# Side-chain swaps in a minibinder against a putative hydroxyacyl-(acyl carrier protein) dehydratase

This site on a putative hydroxyacyl-(acyl carrier protein) dehydratase mixes aromatic and aliphatic side chains with serines, acidic residues and backbone polar groups. A binder has to cover the nonpolar surface without leaving the polar groups stripped of water and unpaired.

Target sequence: MNIQEVMDILPHRYPFLMIDRVTQIEPGTSAIGYKLISHNEWFMSGASTFMPDSLIIEALAQLGAFTAVQSQQGGLGFLSSLKGVESMGRAYAGDKLELSYEVLRSKKGFTIGKGEASVDGRVILRADEIMIYTAS

Starting 72-residue minibinder: MDFVELILPVLVSAEDEEEAKEKAKRKAKRRFKQLVGKDDDLSDDDIDADVLMLDRLGPNRYLGMVQVKIKQ

Predicted complex (target, then binder):
């Protein structure tokens, strides 16, 4: 199976797979993970740029999908809606972007949770609600 | 896939924000059809698209977060 065939099977792999590691999963409850931000990221245009908030939000949505046990084989959840997004800082090349997603409620095919991203213990982005579609 | 409202990230090449938003809407609609279309009957005119966020990544590179849904 060549690389093109693999990429055709796994949606959201490239360029929007935004998580390097998921370190804790409590099914139906929460997930914790991180992304290591390099200078070579496709979303960077030089040493003075930062990770866009939209991609941090996407990373939180991808992390949230790991709280839905049935989604592991079918890939990642799709972001459906957002509420209460606050940006309080930036993540730059060289940073470890720490991510957490906590489920608030769920129903058939949808998970709603709160998300938080931090660097060096400082919260840089918080979302009150991130709704994820995970039925597949 | 049953109908849903999604927020899709898309990359586009554009010379300004106006062009970027229009390209982002078109690209998001194509991706939405790929994700939800079983019979390929869904047309662009059946889909509402709204650019929620637009980030400039370089001189002519934009990242859009586009909300898409089937028109009611």

All structures and binding outcomes here are computed, not measured. Each candidate is made from the incumbent, the best design so far, and compared with it. Residues belong to the binder unless identified as the target's.

(1) The D55M/L57R variant is predicted to be a much worse binder than the starting design. Both positions lie on strand 2. D55 rests against target P52 and hydrogen-bonds to target S54, while L57 meets target W42 and F43 and bonds through its backbone to target S45. The candidate cannot be placed reliably on the target. Losing a hydrogen-bond acceptor or bringing charge to the aromatic patch could each be responsible.

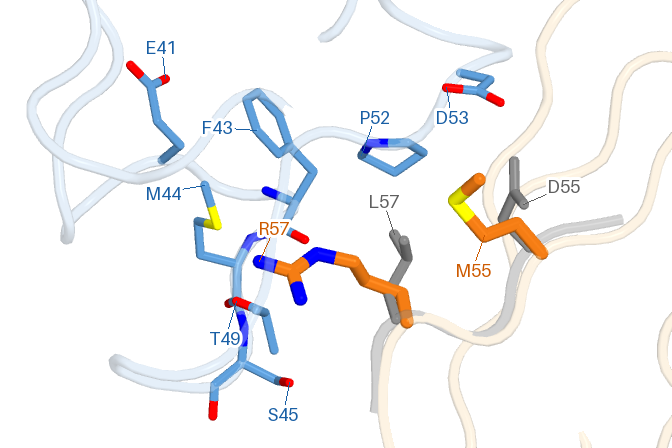
L57R and D55M are laid onto the earlier design's pose near target F43, S45, P52 and D53, with old side chains gray, new ones orange and target residues blue. Dashes in these pictures mark polar contacts in a single prediction; some don't hold up in repeat predictions, and the text doesn't count them.

(2) With V10L and L57K, the modelled complex seems far more loosely bound. V10, on strand 1, only grazes target F16, whereas L57 sits against the target's aromatic loop residues. No dependable binding mode emerges. The resemblance to candidate 1 suggests that a cation suits position 57 poorly, although neither candidate isolates that swap.

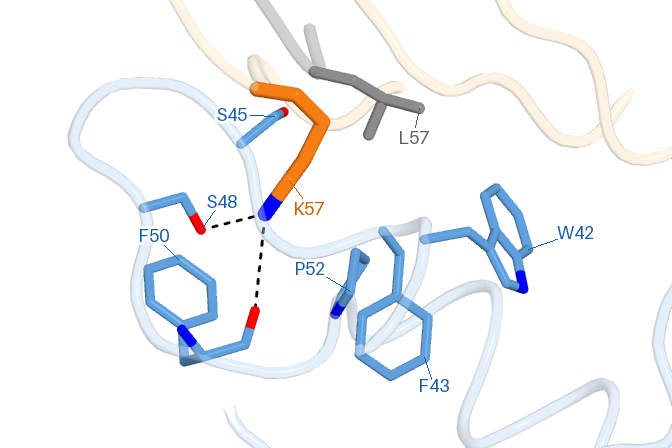
L57K is shown with target W42, F43, S45 and P52.

(3) With I7S and M65T introduced, predicted affinity falls sharply. I7, on strand 1, pairs backbone to backbone with target L79 and lies along target residues L79 to L82. M65, on strand 3, contacts target S54. The candidate's position on the target is uncertain, plausibly because smaller, hydroxyl-bearing side chains offer too little nonpolar surface here.

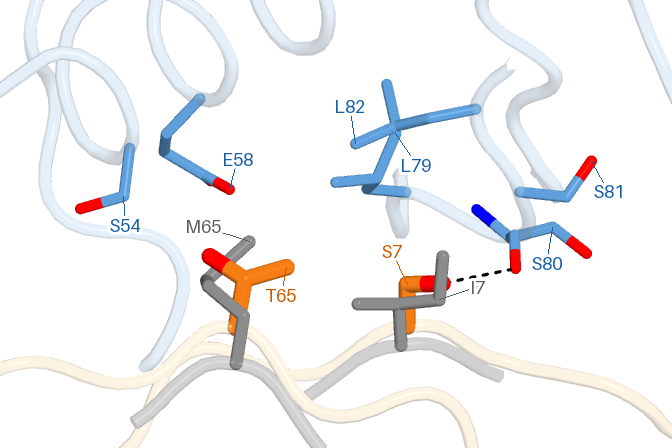
I7S and M65T are shown with target S54, E58 and L79 to L82.

(4) The D55E/L63F variant shows reduced predicted binding. The longer E55 still meets target P52 but loses the hydrogen bond to target S54. On strand 3, F63 keeps the leucine's contact with target L55 and exchanges target F16 for W42 and S54. The binder shifts, and its M53 leaves target D53. Either the extra reach of the acid or the bulk of the ring may disturb the fit.

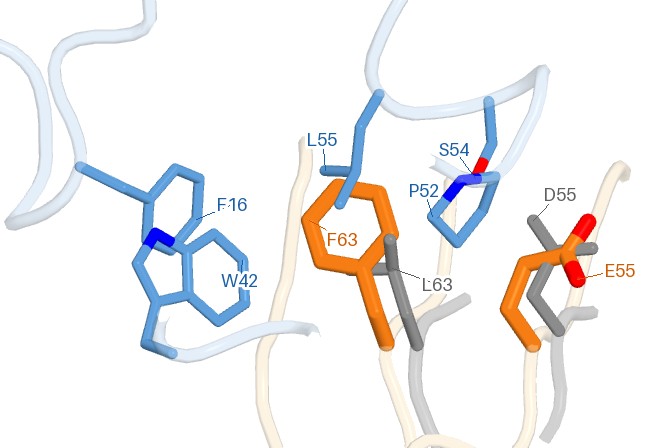
L63F and D55E are shown with target F16, W42, P52, S54 and L55.

(5) With E5Q and M53V installed, the design is expected to be a superior binder, and it becomes the incumbent. On strand 1, Q5 retains its backbone hydrogen bond to target S80 and adds a side-chain bond to that residue's backbone. An amide can donate a hydrogen bond, which a carboxylate cannot. On strand 2, V53 gives up the methionine's contacts with target D53, S54 and I57. The binder resettles: L6 reaches target F78, P9 target E58 and L63 target P52, while D55 loses its packing against target P52. The new bond, the repositioning or both may supply the gain.

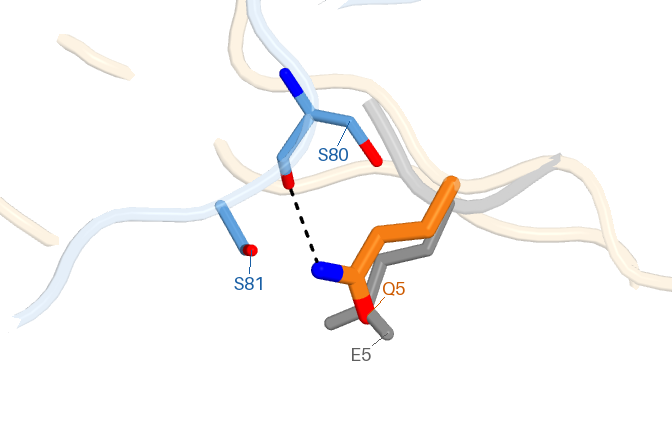
E5Q is shown with target S80 and S81.

(6) The Q5S/M65I variant looks, in prediction, like a worse binder than the incumbent. S5 keeps its backbone bond to target S80 but lacks the side-chain bond, presumably because serine is too short. I65 touches target S54 as methionine does. New contacts of V4 with target F110 and L6 with target S80 apparently do not compensate.

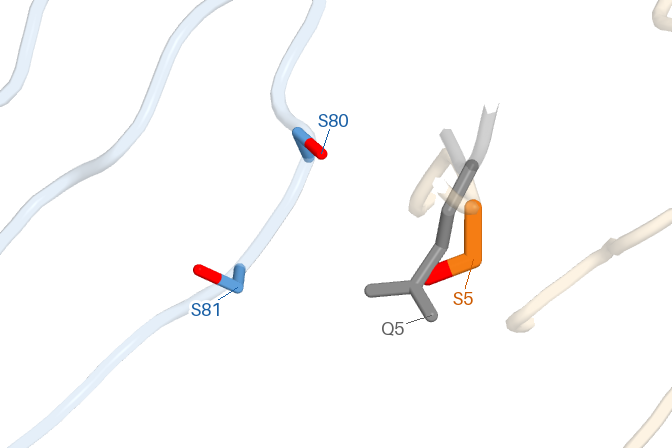
Q5S is shown with target S80 and S81.

(7) With L63T and M65Y, the computed complex seems much more loosely bound. T63 keeps target P52 and gains target W42, but loses target F16 and L55. Y65 extends beyond target S54 to I57, E58 and L79, hydrogen-bonding with target S54 and E58. These added contacts do not explain the decline, which may reflect lost leucine packing or the cost of accommodating a large ring.

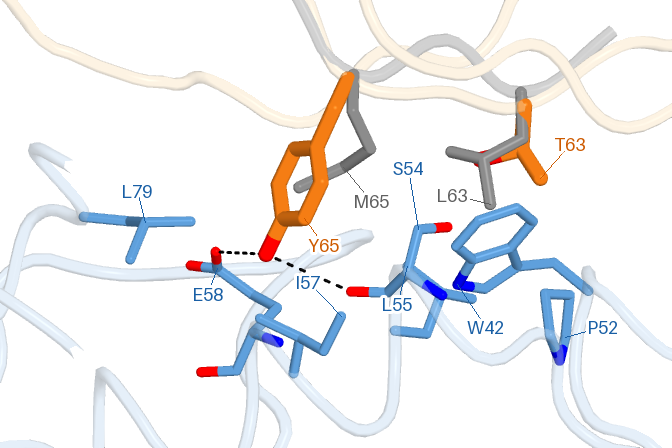
M65Y and L63T are shown with target W42, P52, S54, L55, I57, E58 and L79.

(8) With M1W and F3Y introduced, predicted affinity holds about steady, and the incumbent stays. In the N-terminal loop, M1 contacts target Y133 and F3 brushes target F110. Neither replacement keeps a persistent contact, suggesting that this loop contributes little in the current arrangement.

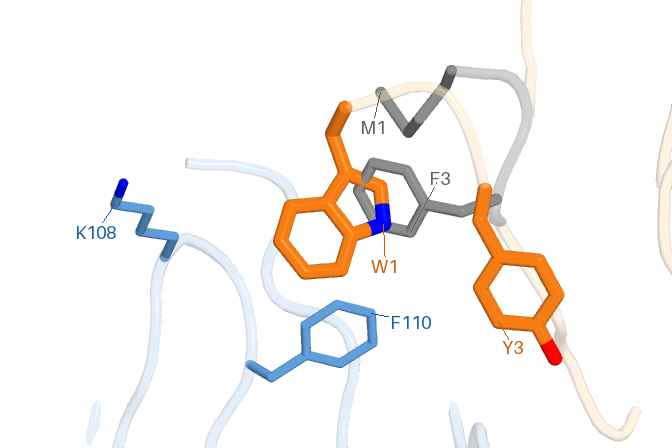
M1W and F3Y are shown near target K108 and F110, with the old binder laid onto the new pose.

(9) The L6R/R61K variant shows greatly reduced binding in the prediction. On strand 1, L6 lies against target F78, whereas R6 meets target Y133. On strand 3, K61 preserves the arginine's hydrogen bond to the backbone of target W42. Position 6 is therefore the likelier cause, with a charged group replacing a hydrocarbon beside aromatic rings.

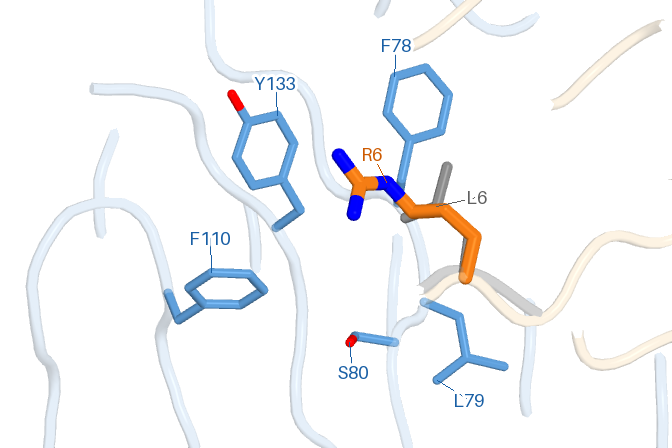
L6R is shown with target F78, F110 and Y133.

(10) With D55P and L57Q installed, the design is expected to be a far inferior binder. The incumbent's D55 hydrogen-bonds to target S54 and its L57 covers target W42 and F43, but the candidate finds no trustworthy placement. Proline removes both the carboxylate and a backbone NH, possibly distorting strand 2, and glutamine again makes position 57 polar.

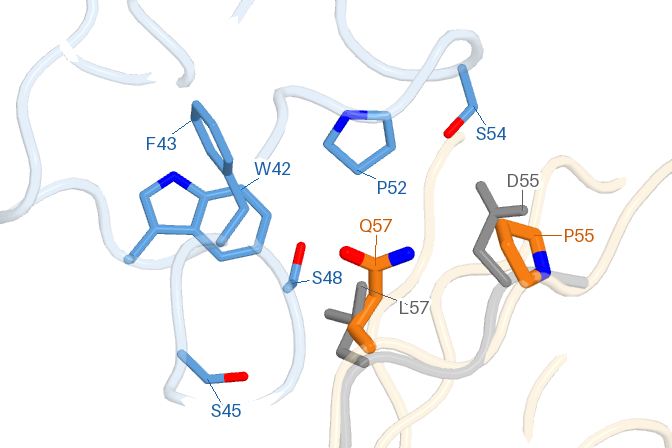
L57Q and D55P are shown with target W42, F43, P52 and S54.

(11) The I7V/P9L variant is predicted to bind better than the incumbent, and both swaps are carried forward. V7 keeps the backbone pairing with target L79 and contacts target L79 and S81, releasing target S80 and L82. Further along strand 1, L9 meets target M7 in place of the proline's partners, target F16 and E58. As the binder shifts, F3 gains target F78 and Y133, and L11 gains target I3. L11 and L57 leave target W42, and L35 leaves target F78. Valine suits strands and leucine restores a backbone NH, so the pair may seat strand 1 better.

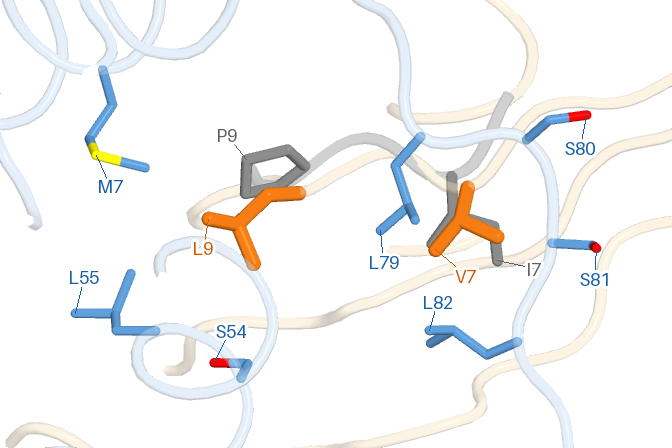
I7V and P9L are shown with target M7, L55 and L79 to L82.

(12) With V7E and K27R, the modelled complex seems far less tightly bound. K27, on helix 1, only skims target Q4 and D8, whereas V7 sits directly against the target strand at L79 and S81. No reliable arrangement is found. Burying a carboxylate beside paired backbones is the likelier problem, in line with the result for serine at position 7.

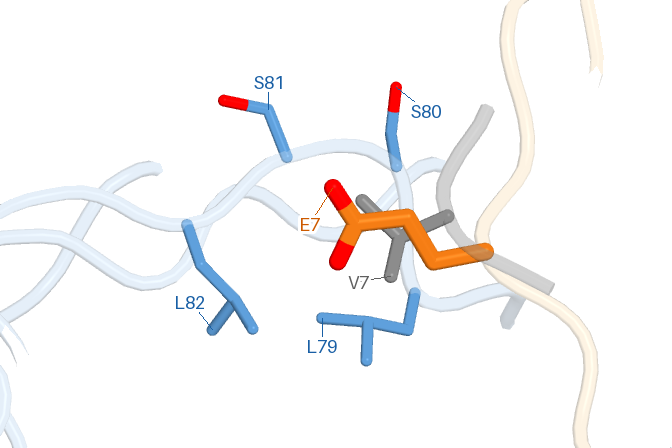
V7E is shown with target L79, S80, S81 and L82.

(13) With V7L and Q67H introduced, computed affinity drops steeply. L7 keeps the backbone pairing and spreads onto target S80 and L82, while H67, on strand 3, loses a marginal contact with target S81. L35 regains target F78 and L57 target F43, but Q5 loses its side-chain bond to target S80, and L11 leaves target I3 and Q4. The larger leucine may displace strand 1, although histidine could share the blame.

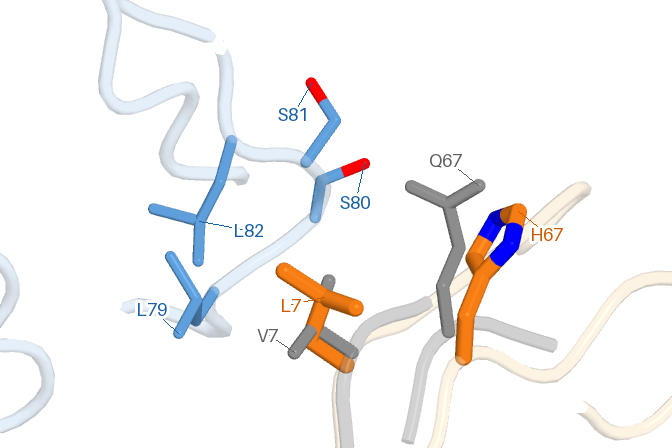
V7L and Q67H are shown with target L79 to L82.

(14) The Q5F/L9V variant shows much weaker predicted binding. F5 lies against target S80 and M131 but makes none of the glutamine's hydrogen bonds. V9 touches target E58 instead of target M7, and F3 leaves target Y133. Contacts gained by D55, L57 and L63 with target D53, S45 and P52, respectively, appear unable to offset these losses.

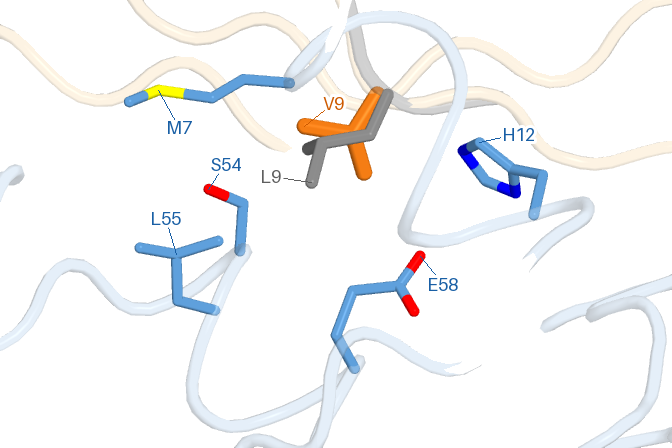
L9V is shown with target M7, H12, L55 and E58.

(15) With V7I and L57F installed, the design is expected to be an inferior binder. I7 recovers target S80 and L82, and F57 meets target W42 and F43 where leucine touches target P52. L35 regains target F78, but F3 loses it, and L11 leaves target I3 and Q4. The echo of candidate 13 suggests that extra bulk at position 7 costs contacts elsewhere.

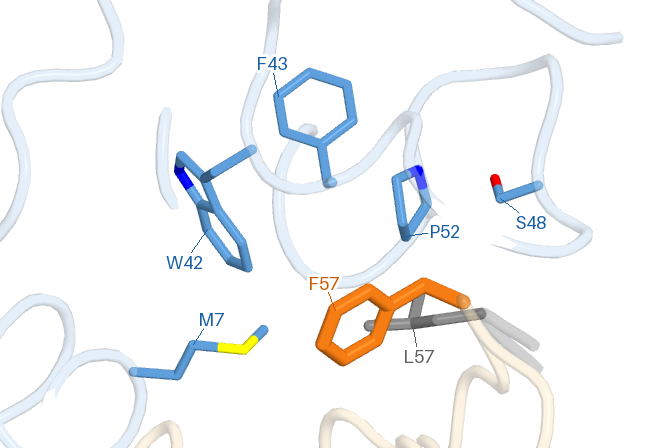
L57F is shown with target W42, F43 and P52.

(16) The L11Y/L57F variant is predicted to be neither clearly better nor worse than the incumbent, and is not kept. On strand 1, Y11 trades target I3 and Q4 for target M7. F57 again moves from target P52 to W42 and F43, while D55 gains target D53 and L63 gains target W42 and P52. Phenylalanine thus seems tolerable at position 57, unless the swaps offset each other.

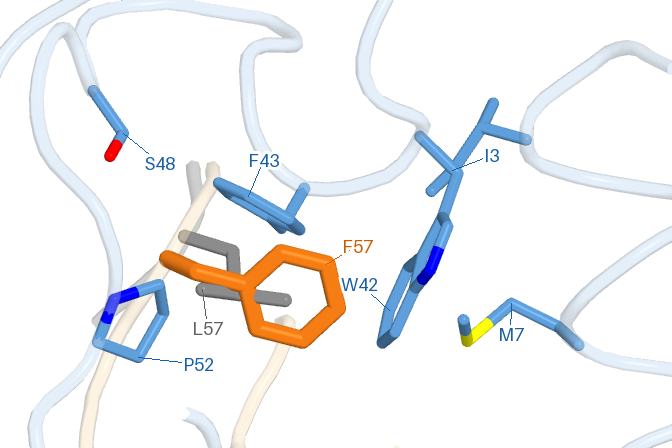
L57F is shown with target I3, M7, W42, F43 and P52.

(17) With F3V and M65L, the modelled complex seems more tightly bound, and this candidate becomes the incumbent. V3 retains target Y133 but releases target F78, which M1 and L35 now contact. L65 keeps target S54 and I57 while dropping the methionine's contact with target L82. The smaller valine may let other residues settle around target F78, and leucine has less flexibility to lose than methionine, but the contributions cannot be separated.

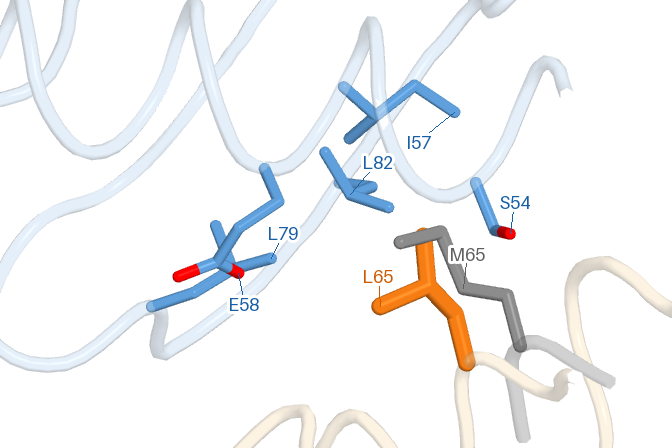
M65L is shown with target S54, I57 and L82.

(18) With Q5Y and L35K introduced, predicted affinity falls by a large margin. Y5 touches target S80 and keeps its backbone bond there, but the side-chain bond disappears. On helix 1, K35 scarcely reaches target F78, and M1 loses target F78 and Y133. V7 gains target S80 and D55 gains target D53, yet the missing amide and thinner cover on the aromatic rings probably matter more.

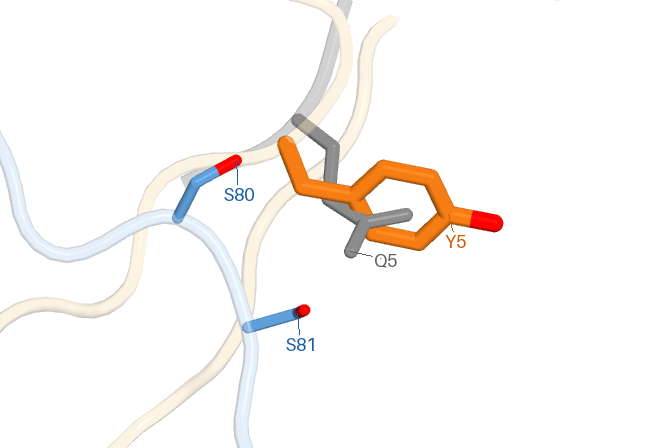
Q5Y is shown with target S80 and S81.

The best design overall is candidate 17, which carries F3V, E5Q, I7V, P9L, M53V and M65L. It is predicted to bind far better than the start, and its interface is modelled with confidence.

Final sequence: MDVVQLVLLVLVSAEDEEEAKEKAKRKAKRRFKQLVGKDDDLSDDDIDADVLVLDRLGPNRYLGLVQVKIKQ

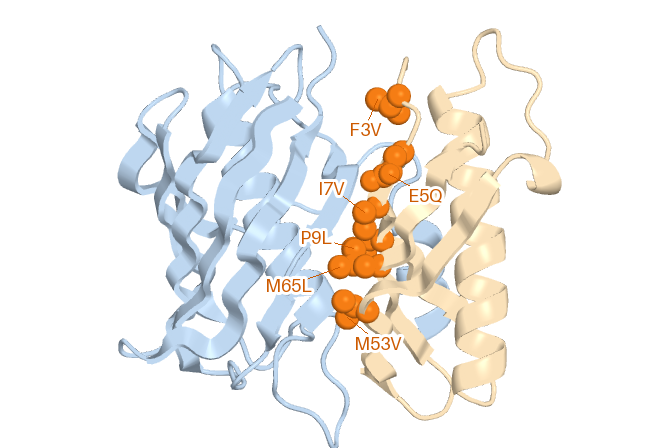
The final complex is shown with the target pale blue, the binder pale orange and the side chains that differ from the start as orange spheres.

Because every candidate carries paired swaps, the preferences at single positions are inferences. The predictions favor a binder strand paired with the target backbone at L79, with a compact valine at position 7 and a glutamine at position 5 that hydrogen-bonds to target S80. Around this they favor nonpolar side chains of moderate size: M1, V3, L6 and L35 over target F78 and Y133, L9 and L63 against target L55, L11 against target M7, L52 against target L82, and V53 and L65 along the target helix at S54. Beside target P52 they favor a hydrophobic residue at position 57 and a short aspartate at position 55 that bonds to target S54. They disfavor charged or polar replacements at positions 6, 7, 35 and 57, extra bulk at position 7, rings or threonine at positions 63 and 65, and loss of either Q5 or D55.